# Reshaping a minibinder for a cytochrome b5 domain protein

The starting design is a helical minibinder of 90 residues that rests its third and fourth helices, with nearby loops, against a cytochrome b5 heme-binding domain-containing protein from Chytridiomycetes.

Target: MSFGNIKPGEGPDLPPGDKVFTAAELAQYNGESEGKPIYLAVKGVVYDVTKSAQMYGPTGGYKNFAGKDASMALGKSSTKIEDCVGDYSTLSAEQLDVLNKWEAFFKKKYNILGTVARS

Starting design: GAEKVLERLLELVEEIEDPEDRAKAREIFEEYMEDIAEAISGFIYELEYSEDDYMFLLHFKMAVRAKAEGEKKEKLDKLYDLLMKWVKSR

This is the structural model for those sequences.
């Protein structure tokens, strides 16, 4: 029998939000403004990743995803800024499977705030 | 730190059931250990705090693709492929 504390932040703790973000608005939450939350989008869905600032903040390995739609980058296993675009239509089937694994991970871990507007 | 991540990689290598795949993975790990340490250096938190072996390997692939080049990248990509093949099969 295991008795332990339920870890804070193991998953989302708010219902999904329905805010529509422009790309410019999303970019405001890129981890470079102290005191502001950190957001990123996966497959057009905006996640609050602030609790993982060590990954997505300015010193983390995934800092380039902050404030952007990281869909193509995640599918390609790339941290390059030029790959942080929402259009993932060029991914191979294997790369799309990788992206879908990342999406499942984000859905399990982070609050959803809304979506990114097209255009 | 890096030592814990390297230990976890080696544990996965030794868990590979197919003896030929295990031998190949072990050879790469031992030969390229310093290159692995260099590649993972920017992703220590991501790797140490990964939720499971699948996510651990996805973070590892990101680290390899971010820092390793040439033959080193090719070998580390092969190590990733062998480990992920095993993790997906179990």
């Amino acid at each position: 029998m295991s008795f332990g504390n339920i870890k804070p932040g193991e998953g989302p703790d708010l219902p999904p939000g329905d805010k529509v973000f422009t790309a410019a608005e999303l970019a405001q939450y890129n981890g470079e403004s102290e005191g502001k939350p950190i957001y990123l989008a996966v497959k057009g869905v905006v996640y609050d990743v602030t609790k993982s600032a060590q990954m997505y903040g300015p010193t983390g390995g995934y800092k380039n995803f902050a404030g952007k739609d990281a869909s193509m980058a995640l599918g390609k296993s790339s941290t390059k800024i030029e790959d942080c675009v929402g259009d993932y239509s060029t991914l191979s089937a294997e790369q799309l499977d990788v992206l879908n694994k990342w999406e499942a991970f984000f859905k399990k871990k982070y609050n959803i705030l809304g979506t990114v507007a097209r255009s | 730190g890096a030592e814990k991540v390297l230990e976890r990689l080696l544990e996965l290598v030794e868990e590979i059931e197919d003896p030929e795949d295990r031998a190949k993975a072990r050879e790469i790990f031992e030969e390229y250990m310093e290159d692995i340490a260099e590649a993972i250096s920017g992703f220590i938190y991501e790797l140490e705090y990964s939720e499971d072996d699948y996510m651990f390997l996805l973070h590892f692939k990101m680290a390899v693709r971010a820092k390793a080049e040439g033959e080193k990248k090719e070998k580390l990509d092969k190590l990733y492929d062998l480990l992920m093949k095993w993790v997906k099969s179990r």

On binder helix 4, M55, L58, H59 and M62 gather around target W102. Binder F43, Y45 and E46 cover a patch that includes target Q54, M55, G61 and Y62. All structures and binding changes here come from computation, not measurement.

## Trial 1: L58K and H59L

Binder L58 and H59 touch target W102, and H59 hydrogen-bonds to target Y62. What do lysine and leucine do in their places?

Result: The pair is predicted to diminish binding greatly. No reliable placement emerges. Burying a charge or losing the hydrogen bond could be responsible.

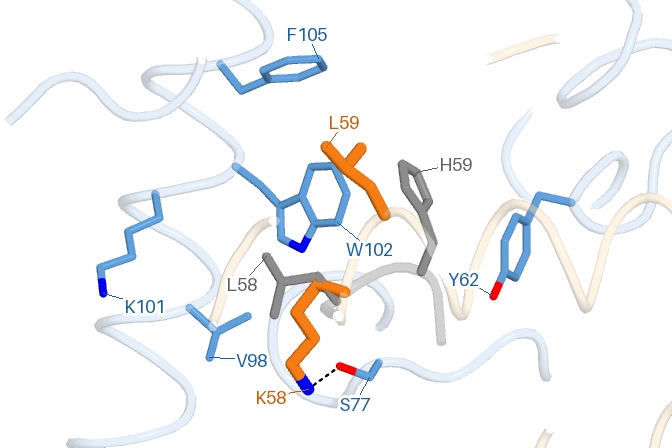
L58K and H59L near target Y62 and W102, with old side chains gray, new ones orange and target residues blue. Throughout, dashed lines are the polar contacts of just the one model drawn; the text goes by what most predictions agree on, which may be fewer bonds.

## Trial 2: R8H

Binder R8, on helix 1, has no lasting target contact. Does histidine make a difference?

Result: It comes out behind in the prediction. H8 reaches target F3, but the binder shifts, losing contacts with target Q54 and T79 and a hydrogen bond to G61. These losses may outweigh the gains.

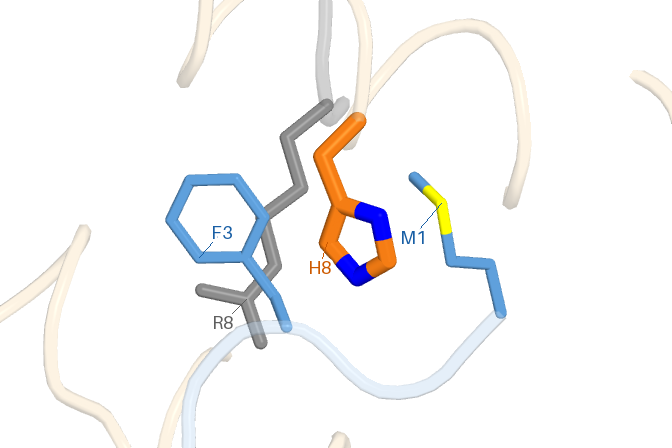
R8H beside target M1 and F3.

## Trial 3: Y45L and M55W

Binder Y45 lies against target Q54 and M55, while binder M55 meets target W102 and F105. What if the first shrinks and the second grows?

Result: The design is less likely to bind, by the model. L45 keeps only target Q54. W55 adds target K101, but binder L58 loses target W102 and binder M62 loses target F65. Either substitution could be loosening the fit.

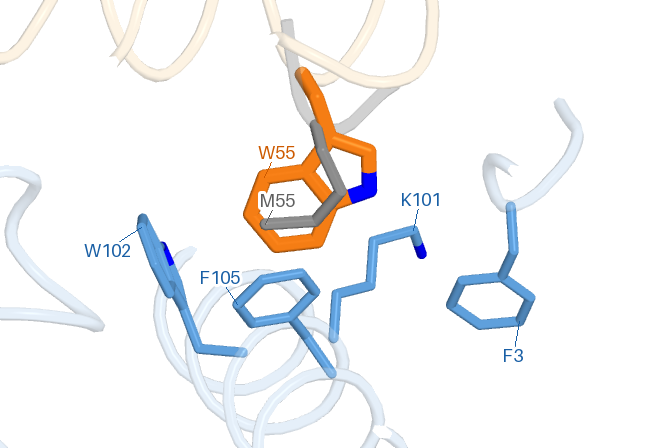
M55W among target K101, W102 and F105.

## Trial 4: H59F and K88R

Binder H59 hydrogen-bonds to target Y62, and binder K88, on helix 5, grazes target D97. How do phenylalanine and arginine fare?

Result: They fall far behind in the prediction. The binder shifts, with F59 touching target W102 and F105 but not Y62, and R88 forming a salt bridge to target E94. Phenylalanine cannot supply histidine's hydrogen bond, a plausible cause, though not an isolated one.

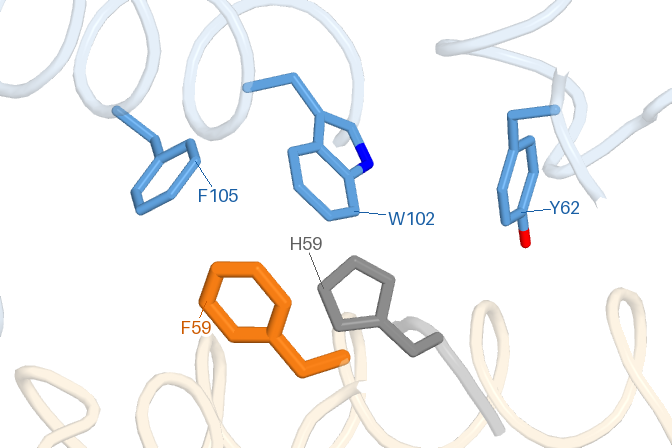
H59F with target Y62, W102 and F105.

## Trial 5: F43M

Binder F43, in a loop, touches target G61, Y62 and T79. What happens with a flexible methionine?

Result: The substitution is predicted to diminish binding. M43 retains only target Y62, and the binder moves. A broad ring probably spans this patch better.

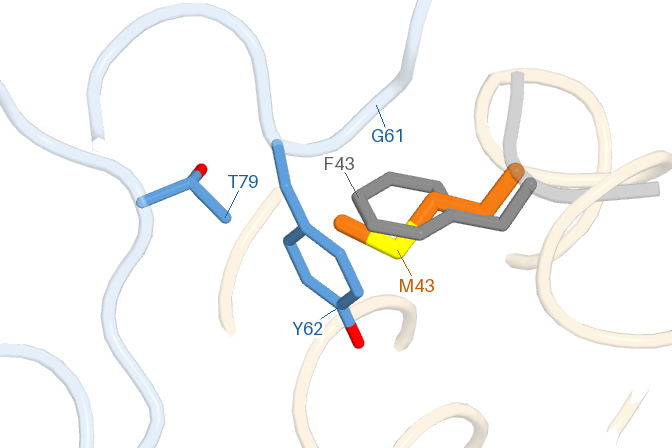
F43M beside target G61, Y62 and T79.

## Trial 6: E51V and L58Y

Binder loop residue E51 touches target F105 and forms a salt bridge with K109, while binder L58 leans on target W102. What follows from valine and tyrosine?

Result: By the model, this design is much less likely to bind. V51 meets target G4 and N5 instead, and Y58 hydrogen-bonds to target S77, W102 and the L74 backbone. Elsewhere, contacts with target T79, K101 and F105 disappear, so the new interactions may come at the expense of the existing fit.

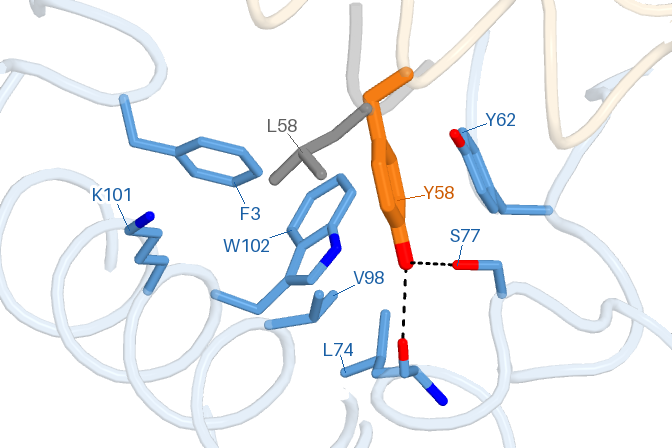
L58Y among target L74, S77, V98 and W102.

## Trial 7: M62K

Binder M62 nestles among target Y62, F65, L74, S77, S78 and W102. How does lysine, similar in length, compare?

Result: Predicted binding diminishes sharply, and the model finds no dependable arrangement. This largely nonpolar pocket probably cannot compensate for stripping water from a charged group.

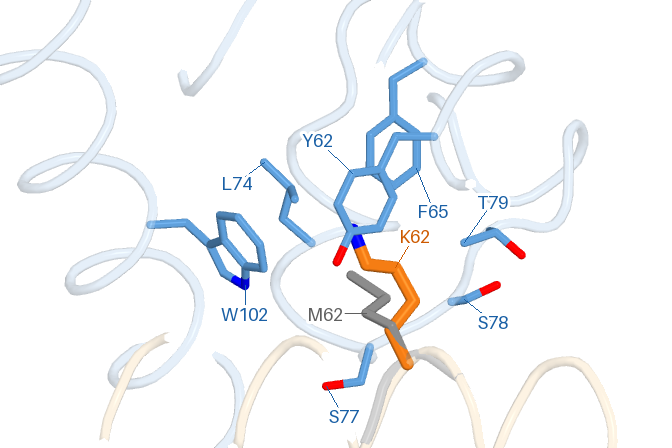
M62K, laid onto the earlier design's pose, amid target Y62, F65, L74 and W102.

## Trial 8: K61L and K88P

Binder K61, on helix 4, touches target S77, and binder K88 brushes target D97. What do leucine and proline bring?

Result: The pair comes out far behind in the prediction. The binder docks differently, and neither new residue keeps a target contact. Proline may disturb helix 5, or leucine may suit the polar edge poorly.

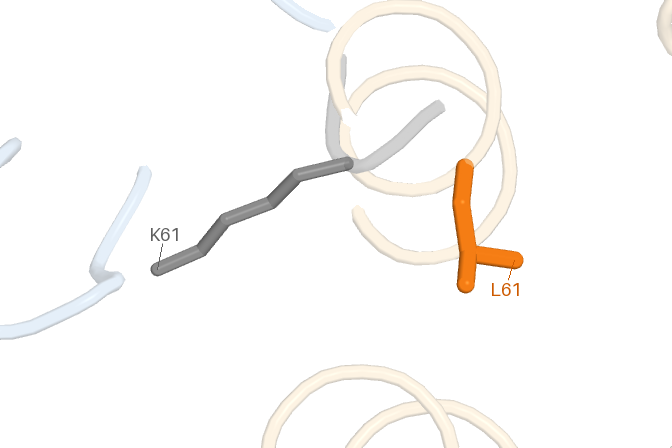
K61L, with the old binder laid onto the new pose and no target residue near enough to draw.

## Trial 9: E46S and M55F

Binder E46 touches target M55 and Y62 and hydrogen-bonds to the G61 backbone. Binder M55 meets target W102 and F105. What changes with serine and phenylalanine?

Result: Predicted binding stays about level. S46 keeps only target M55, while F55 adds target K101. Binder G42 gains a backbone hydrogen bond to target G61, but binder E51 loses its salt bridge. Gains and losses may cancel, and the starting design remains the best design so far.

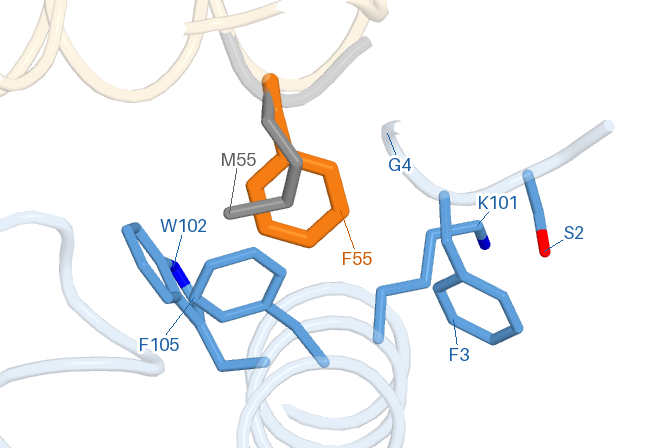
M55F near target K101, W102 and F105.

## Trial 10: Y49R

Binder Y49, on helix 3, makes no persistent target contact. Does arginine matter here?

Result: The substitution is predicted to boost binding and is carried forward. R49 has no persistent contact either, but binder E46 trades target G61 and Y62 for a salt bridge with K109, and binder F43 trades target T79 for target M55. The benefit seems indirect, and the contacts do not establish its cause.

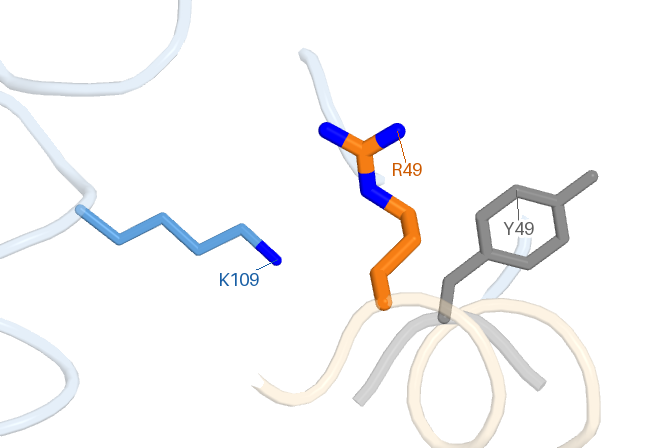
Y49R with target K109.

## Trial 11: G42M and E46W

In the best design so far, binder loop residue G42 hydrogen-bonds to target G61, backbone to backbone, and binder E46 meets target M55 and K109. What do larger side chains do?

Result: The design is about as likely to bind, by the model, and is not kept. M42 preserves the bond and touches target G60. W46 lies against target M55, Y62, F105 and K109, perhaps offsetting the lost salt bridge.

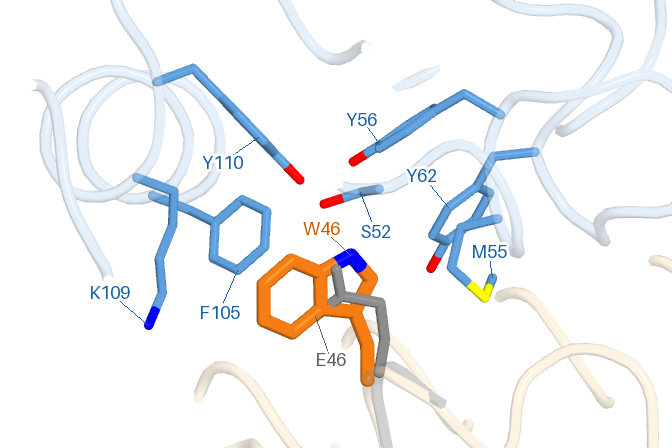
E46W among target M55, Y62, F105 and K109.

## Trial 12: K61R

Binder K61 rests against target S77. How does another positive side chain compare?

Result: The prediction is essentially unchanged, and lysine stays. R61 makes the same contact, suggesting that either long, charged residue suits this edge.

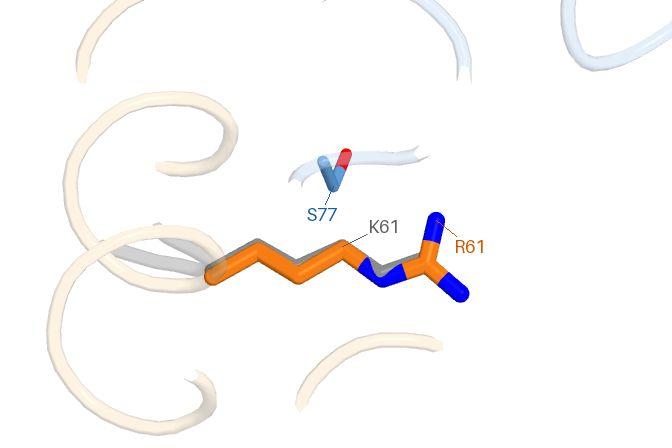
K61R beside target S77.

## Trial 13: R8H

Binder R8 still lacks a lasting target contact. What does histidine do with Y49R present?

Result: The design is far less likely to bind, by the model. H8 again reaches target F3 and the binder shifts. Some starting contacts return, but binder E46 loses its salt bridge to target K109 and binder H59 loses target F105. The shift appears to undo the arrangement that came with Y49R.

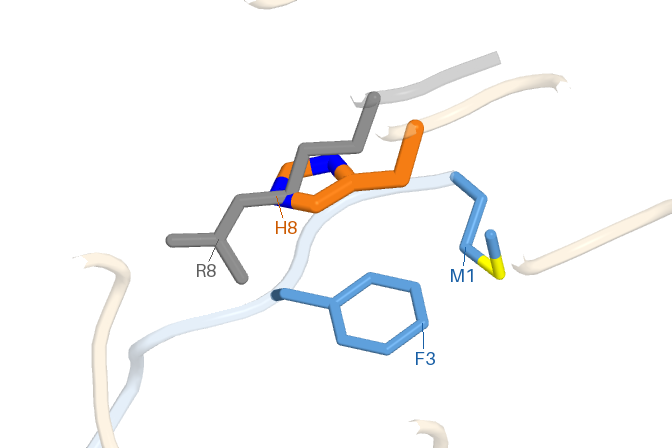
R8H near target M1 and F3.

## Trial 14: G42L and R65Q

Binder G42 hydrogen-bonds to the backbone of target G61, and binder R65, on helix 4, to that of target K76. How do leucine and glutamine fare?

Result: The pair comes out ahead in the prediction, giving a new best design so far. L42 keeps the backbone bond, while Q65 only skims target S77. These contacts do not explain the gain, and neither substitution can be credited alone.

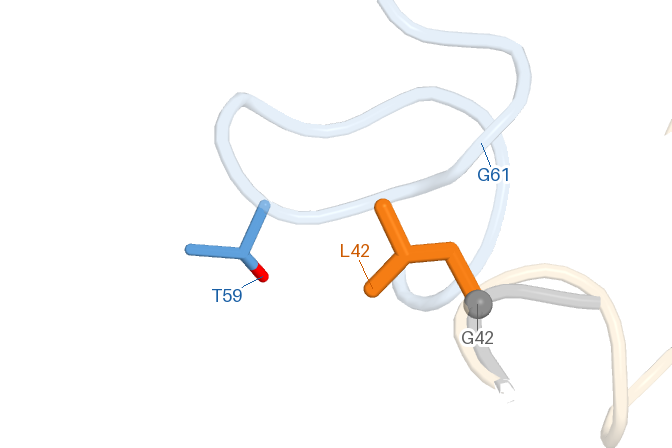
G42L beside target T59 and G61.

## Trial 15: L42M

Binder L42 holds target G61 through its backbone. Does methionine alter things?

Result: The two designs are roughly even in the prediction, so leucine stays. M42 adds a contact with target G60 and keeps the backbone bond, which may matter more than the choice between these side chains.

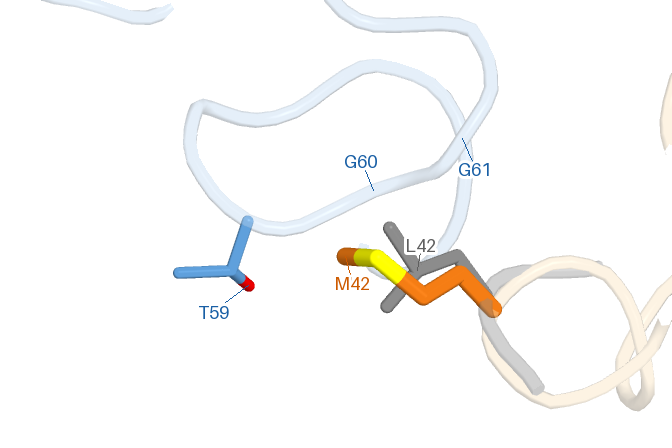
L42M with target T59, G60 and G61.

## Trial 16: D52N and Y54R

Binder loop residue D52 has no regular target partner, while binder Y54, on helix 4, lies along target K101. What comes of asparagine and arginine?

Result: Together they are predicted to diminish binding greatly. N52 still has no partner. R54 forms a salt bridge with target D97 but sits against the positive K101, so repulsion may contribute, as may removing the charge at binder position 52.

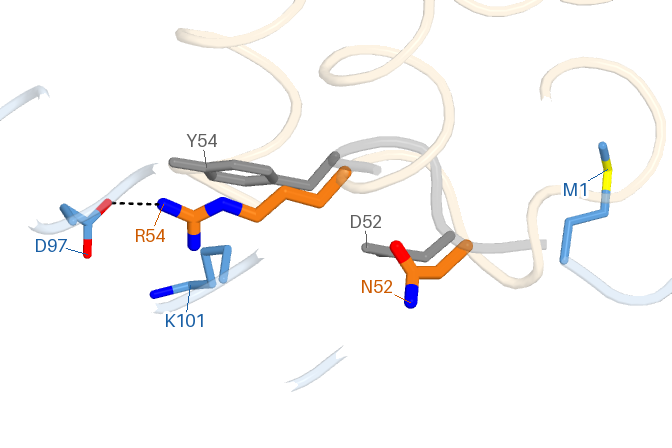
Y54R and D52N with target M1, D97 and K101.

## The final design

The best design overall carries G42L, Y49R and R65Q. By the model, it is far more likely to bind than the starting design, and its interface is confidently predicted.

Final design: GAEKVLERLLELVEEIEDPEDRAKAREIFEEYMEDIAEAISLFIYELERSEDDYMFLLHFKMAVQAKAEGEKKEKLDKLYDLLMKWVKSR

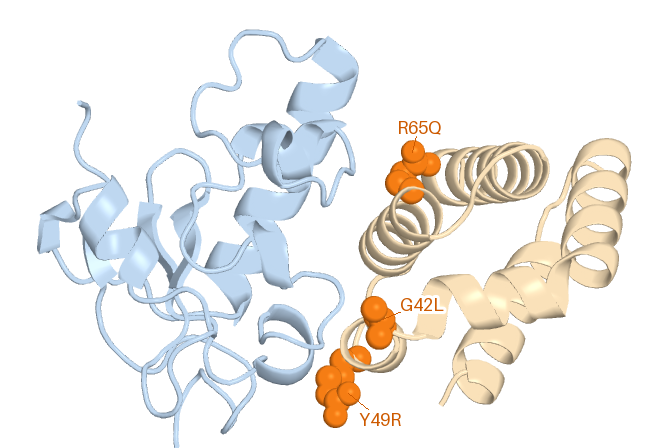
The final complex, with the target pale blue, the binder pale orange and side chains that differ from the start as orange spheres.

## What this target wants from a binder

The predictions favor a nonpolar face on binder helix 4, with M55 and L58 against target W102 and M62 in the pocket lined by target Y62, F65 and L74. Alongside, they favor binder H59 hydrogen-bonding to target Y62, tyrosine at binder 54 against target K101, and lysine or arginine at binder 61.

At the neighboring patch, they favor aromatic rings at binder 43 and, less certainly, 45, plus a backbone hydrogen bond to target G61 from binder 42, where leucine and methionine serve alike. Binder E46 pairs with target K109 and Y110, although this position tolerated other side chains in paired substitutions. Arginine at binder 49 is favored despite lacking a steady contact, and glutamine at 65 is supported only together with the change at 42.

The predictions argue against lysine at binder 62, methionine at 43 and histidine at 8. Paired substitutions also caution, less conclusively, against positive charge at binder 54 or 58, tyrosine at 58, a nonpolar residue at 59 and proline in helix 5. Extra contacts alone do not ensure better predicted binding, especially when they displace existing ones.